Side-chain replacements in a minibinder against a Methanobrevibacter flavodoxin domain-containing protein

The binder covers a surface of this flavodoxin domain-containing protein where the ends of several helices meet neighbouring loops, mixing hydrophobic side chains with charged and polar groups. The starting design, 83 residues long, faces it with three strands, a loop and parts of two helices. All structures here are computed, and every statement about binding rests on a prediction, not a measurement.

Target sequence: MKIAIIYSTSSGITKKAAKILSNKIKAKIQLIPIEKAKTACLLKYDFIILAGSLYHGKVQGTLKRYISRNMGTLMEKPVALFMNCDEKSNTKSHLNKTFSEQLVKSSFISSNFGYEINPDEGNFIDKIKAKKTLSSENIPVLNMDEIDKFANYINNLIDKRIE

Starting binder: MTREERKKLYQKHMHGEFVSYKDKNGKTRYVAKIMLDGKWYRLDFKSEEELKAWEKAFERARDSGDEEAYEEFKRALEEKAAQ

Modelled complex:
Amino acid sequence: MKIAIIYSTSSGITKKAAKILSNKIKAKIQLIPIEKAKTACLLKYDFIILAGSLYHGKVQGTLKRYISRNMGTLMEKPVALFMNCDEKSNTKSHLNKTFSEQLVKSSFISSNFGYEINPDEGNFIDKIKAKKTLSSENIPVLNMDEIDKFANYINNLIDKRIE
Amino acid sequence: MTREERKKLYQKHMHGEFVSYKDKNGKTRYVAKIMLDGKWYRLDFKSEEELKAWEKAFERARDSGDEEAYEEFKRALEEKAAQ
Repeated sequence: MKIAIIYSTSSGITKKAAKILSNKIKAKIQLIPIEKAKTACLLKYDFIILAGSLYHGKVQGTLKRYISRNMGTLMEKPVALFMNCDEKSNTKSHLNKTFSEQLVKSSFISSNFGYEINPDEGNFIDKIKAKKTLSSENIPVLNMDEIDKFANYINNLIDKRIE
Repeated sequence: MTREERKKLYQKHMHGEFVSYKDKNGKTRYVAKIMLDGKWYRLDFKSEEELKAWEKAFERARDSGDEEAYEEFKRALEEKAAQ
């Protein structure tokens, strides 16, 4: 089974999460930046993991356009989804905002892997917000338990053991 | 293998998403995305009734631990996918 993780990221967190996930899946994984993932690329793989970020309520325009242009193909393939989202509550609503309700409903699994702040990235306002957050009691970190659960689900899905 | 052991095995290796959605032309599509024992199947159905009947048969095969239900579903799946 050929599996691709197609990721959209501006801060590097979704790429980092994709690398961590790929090391936990018992198959060869191709990591593909979304700007390099043309429609013909989707047809090369048996299973698609699509990933993006939702940070301060913003979804990347590149991800939204990719989903819109490729919805027909994505609806016809096995798909799993993850997001890096800084909000811990309302996960389903945030997944729907990131990927659309239609794609979420048709995916085998969708999860929030959490968010990790890079204090050296973003504009001046983003850096102020990051420093304030990093000095707080609630420092956001990647949710390794969710990554493990997602990887275990994919490993069970691709495993051939009934015979 | 006990029925309970068979149920756990089937639940581990049978995954299905049964969905309806409207395509670009406004036509309602009825689709199953099924992974059974590491093999991928995509089915189209003509109606919501057919989709729901297939979903119920899938759940029975996955969740009952009944080997006959599993084998019947697997045969029906392979026949449908060959069309």

Each variant is built on and compared with the baseline, the best design up to that point. Replacements are always in the binder.

Y70F removes the hydroxyl from a tyrosine in the third helix that rests against target I162. The variant's predicted engagement with the target remains steady, and the baseline is unchanged. F70 still meets I162, suggesting that this contact does not need the hydroxyl.

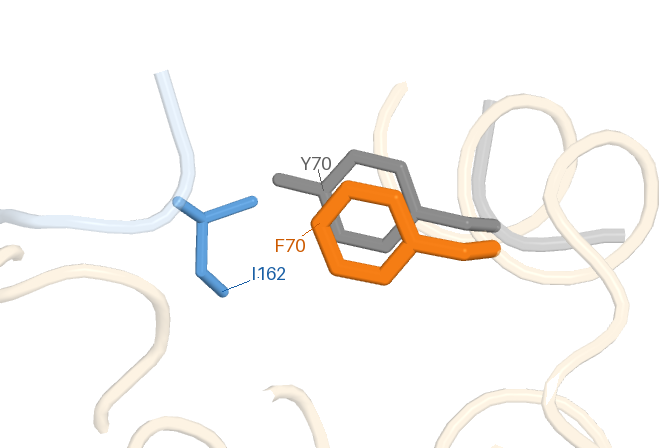
Y70F beside target I162, with the old side chain gray, the new one orange and target residues blue. Here and below, any dashes link polar atoms that lie close in one sampled model; the text counts only contacts that most of the models share.

H13K replaces a first-helix histidine that hydrogen bonds to the backbone of target D159 and lies against D159, R161 and I162. The prediction makes it a winner for binding, and it joins the baseline. K13 has no persistent target contact, binder L9 and Y10 leave target I162, and binder E17 leaves target S107. These losses do not explain the gain, but they suggest that the first helix's hold on the target's tail is dispensable.

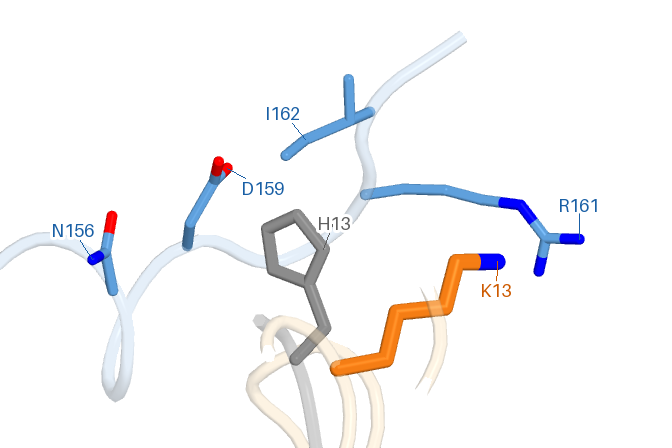
H13K with target N156, D159, R161 and I162.

I34T puts a smaller, polar residue at a second-strand position that only grazes target F108. In silico, affinity is on par with the baseline, and the replacement is not kept. T34 is equally peripheral, which probably explains the tolerance, although binder E17 regains target S107.

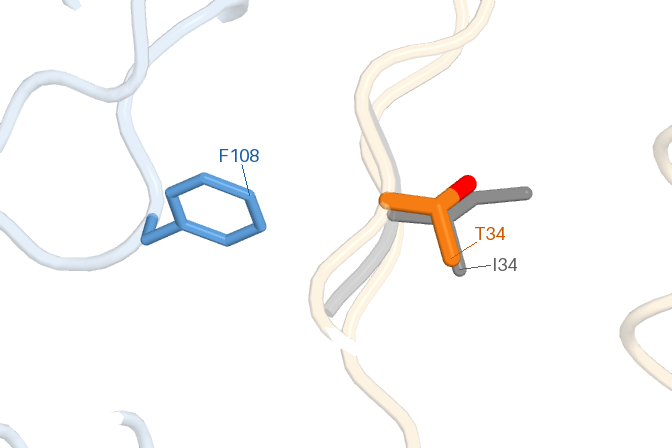
I34T with target F108.

W40L+Y70K+K74I alters the third strand and third helix. W40 lies against target K77, P78 and F108, Y70 now has no lasting contact, and K74 sits near the like charge of target R161. Predicted engagement fades, and the variant is set aside. L40 reaches only P78, while K70 and I74 make no stable contact. Losing the broad aromatic face may outweigh any relief of repulsion, but the replacements are not tested separately.

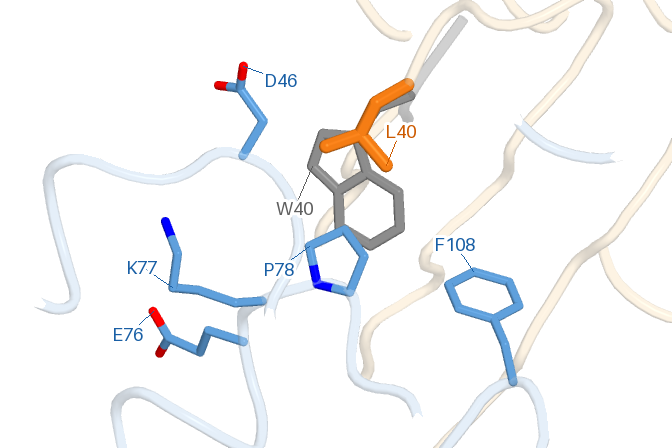
W40L with target D46, E76, K77, P78 and F108.

K33M changes a second-strand lysine that hydrogen bonds to target S106 and the backbone of L74, M75 and K77, while lying against M75, K77 and F108. It is a heavy loser for predicted binding. The variant cannot be placed reliably on the target. Methionine keeps a long, flexible chain but lacks the ammonium group, so donating hydrogen bonds to backbone carbonyls at this helix end appears central to lysine's role.

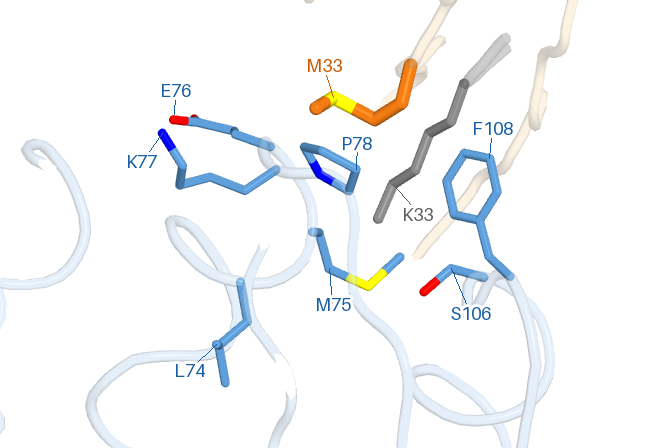
K33M with target L74, M75, E76, K77, P78, S106 and F108.

K33Y exchanges the same lysine, with the same contacts, for a ring bearing a hydroxyl. Computed affinity declines steeply relative to the baseline. Again no dependable binding arrangement emerges. A neutral hydroxyl on a rigid ring presumably cannot serve several acceptors as the ammonium group does.

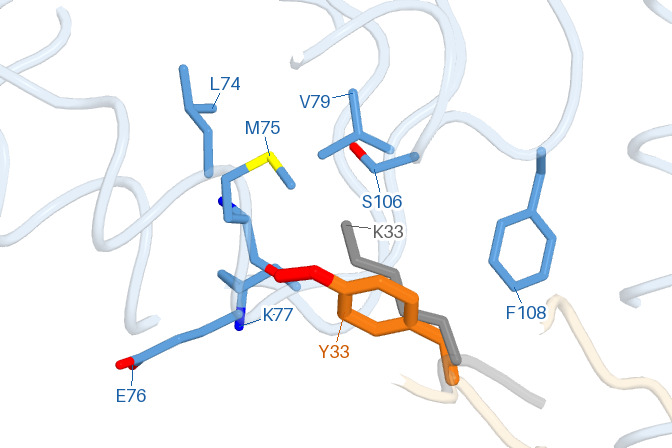
K33Y with target L74, M75, E76, K77, V79, S106 and F108.

V19F enlarges a first-strand residue that touches target S106. Modelled engagement intensifies greatly, and this variant becomes the baseline. F19 keeps S106 and extends to target M75, probably covering hydrophobic surface that valine cannot reach. Nearby hydrogen bonds also shift: the backbone of target M75 now pairs with binder R42 instead of K33, and K33 gains the backbone of target S106.

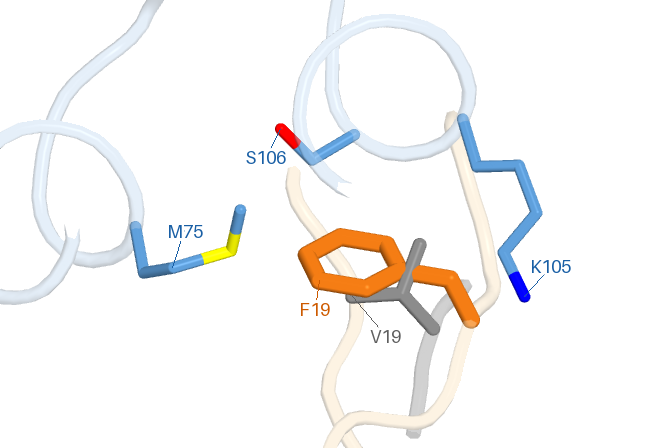
V19F with target M75, K105 and S106.

K33F replaces the lysine in this new setting, where it bonds to the backbone of target L74, K77 and S106 and contacts M75, S106 and F108. The prediction marks it a large loss for binding, so K33 stays. F33 settles against target E76, K77, P78 and F108 without hydrogen bonds, and binder H15 loses target F108 and Y153. As with methionine and tyrosine, nonpolar bulk seems a poor substitute for lysine's polar anchoring.

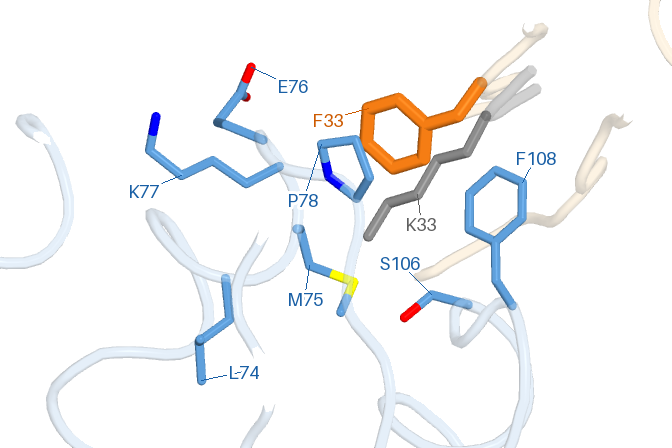
K33F with target L74, M75, E76, K77, P78, S106 and F108.

Y21D places a short acid where a first-strand tyrosine lies against target M75 and Q102. In silico, affinity falls far below the baseline, and Y21 is retained. D21 hydrogen bonds to Q102 but abandons M75, and binder K33 loses its contact with target F108. The new bond apparently cannot repay the lost cover over the methionine.

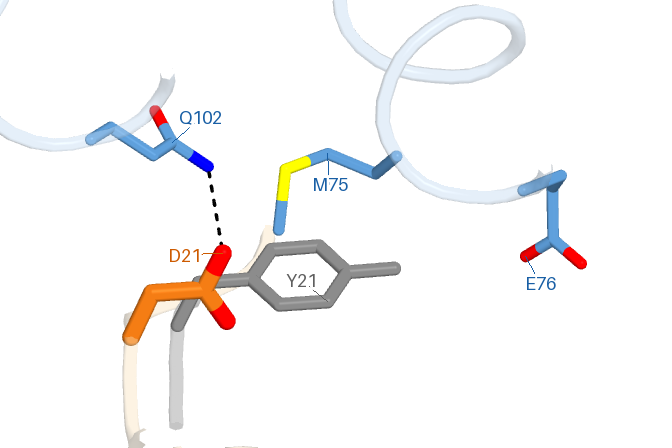
Y21D with target M75, E76 and Q102.

H15I+K33L+D37N changes the lysine again, along with first-strand H15, which contacts target F108, Y153 and L157 and hydrogen bonds to Y153, and loop residue D37, which skims target D159 through I162. Predicted engagement fades sharply, and the variant is dropped. No trustworthy placement on the target is found. Removing K33 could suffice, given the earlier results, so little can be concluded about the other positions.

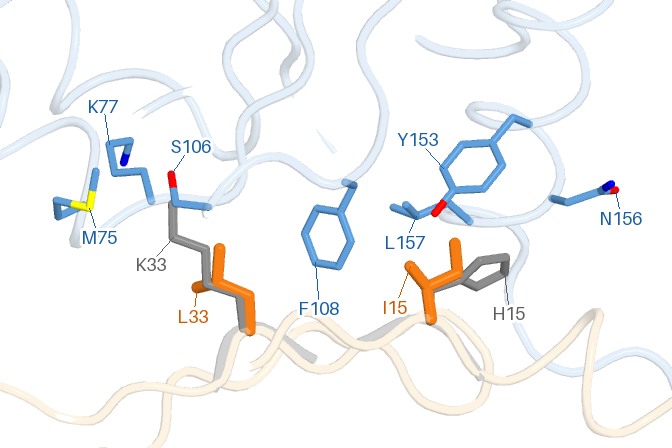
K33L and H15I, with the variant laid onto the earlier design's pose, beside target M75, K77, S106, F108, Y153, N156 and L157.

E17R+M35F+W40F changes a residue on each strand around target F108. All touch that ring, with E17 also meeting target S107, M35 meeting L157, and W40 meeting K77 and P78. The combination is a predicted winner for binding and becomes the baseline. R17 lies along target S106 to F108 and hydrogen bonds to the backbone of S107 and F108. F35 adds target F47 and P78, while F40 preserves the tryptophan's contacts. Arginine's donors and fuller hydrophobic packing are both plausible contributors, but their shares are unresolved.

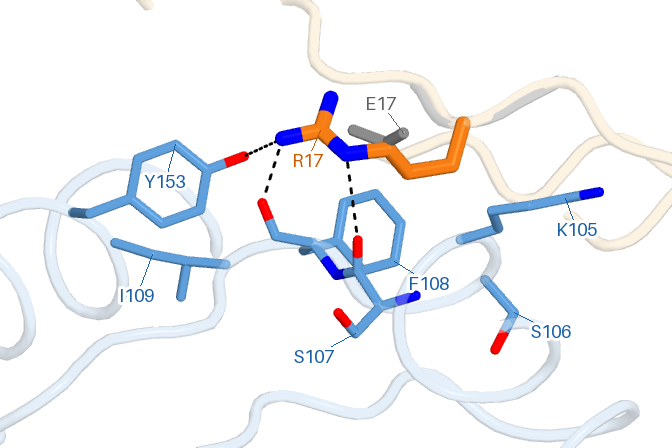
E17R with target K105, S106, S107, F108, I109 and Y153.

R17Q+F40L+D63E replaces the arginine bonded to that target loop, the phenylalanine against target K77, P78 and F108, and a second-helix aspartate with no sustained contact. Computed affinity declines greatly, leaving the baseline in place. Q17 touches target S107 and F108 without the backbone bonds, L40 again reaches only P78, and E63 remains out of contact. Either interface loss, or both, could be responsible.

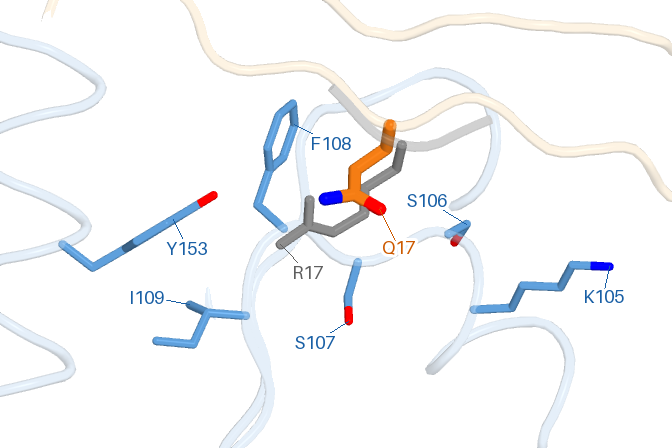
R17Q with target K105, S106, S107, F108, I109 and Y153.

F35L substitutes a smaller aliphatic side chain for the ring against target F47, P78, F108 and L157. Predicted engagement fades, and F35 is kept. L35 loses P78 while holding the others. Because this replacement stands alone, it supports the inference that the larger ring fills this hydrophobic patch better than leucine.

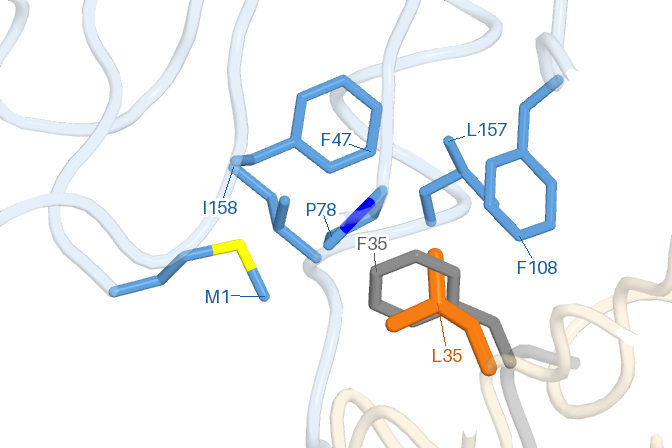
F35L with target M1, F47, P78, F108, L157 and I158.

F19Y+K33N+G38F adds a hydroxyl to the ring against target M75 and S106, shortens the lysine bonded to target S106 and the backbone of L74 and K77, and enlarges a loop glycine that brushes target M1 and L157 through K160. It is a large loser for predicted binding and is discarded. Y19 adds target K105 and F38 lies along L157 through K160. However, N33 bonds only to the backbone of S106, and binder R42 loses its salt bridge to target E76. Asparagine's short reach is a likely cause, though it is not isolated.

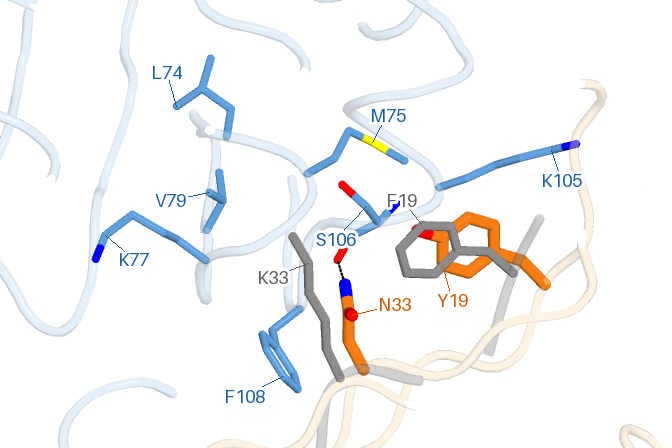
K33N and F19Y with target L74, M75, K77, V79, K105, S106 and F108.

G16N adds a side chain at a first-strand glycine in marginal contact with target F108. In silico, affinity declines, and the glycine stays. N16 only brushes target K105, and neighbouring binder R17 loses target S106. The contacts explain little, though glycine's backbone freedom may help position the arginine.

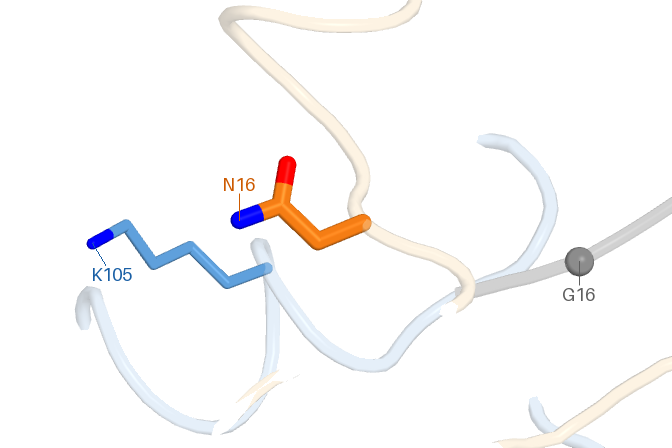
G16N beside target K105, with the old binder laid onto the new pose.

The best design overall carries H13K+E17R+V19F+M35F+W40F. Its interface is modelled with confidence, and it is predicted to bind far better than the starting design.

Final binder: MTREERKKLYQKKMHGRFFSYKDKNGKTRYVAKIFLDGKFYRLDFKSEEELKAWEKAFERARDSGDEEAYEEFKRALEEKAAQ

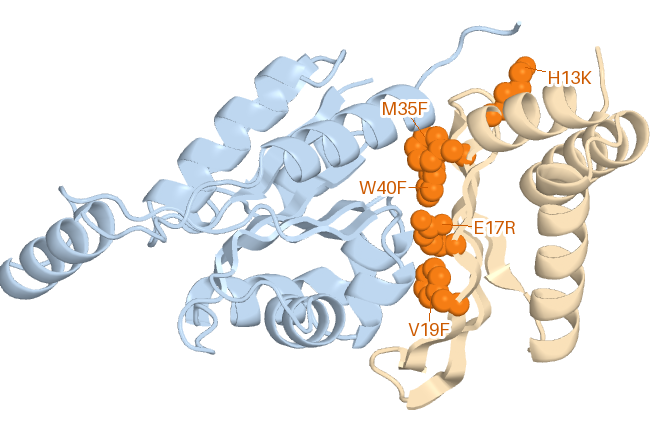
The final complex, with the target pale blue, the binder pale orange and side chains that differ from the start as orange spheres.

The predictions favor a binder that combines hydrogen bonds to the target's backbone with aromatic packing. Binder K33 supplies a long, charged donor to target L74, K77 and S106, and every variant lacking it fares far worse. F19 and Y21 cover target M75, F35 fills the patch formed by target F47, P78, F108 and L157, and H15 borders that patch. R17 at the target's S107–F108 backbone and an aromatic residue at position 40 also appear favorable, although they are tested only in combinations. R42, never varied, pairs with target E76. The predictions argue against replacing K33, placing a short acid at 21, using leucine at 35 or probably 40, and putting asparagine at 16. Extra contact with the target's C-terminal tail appears unnecessary.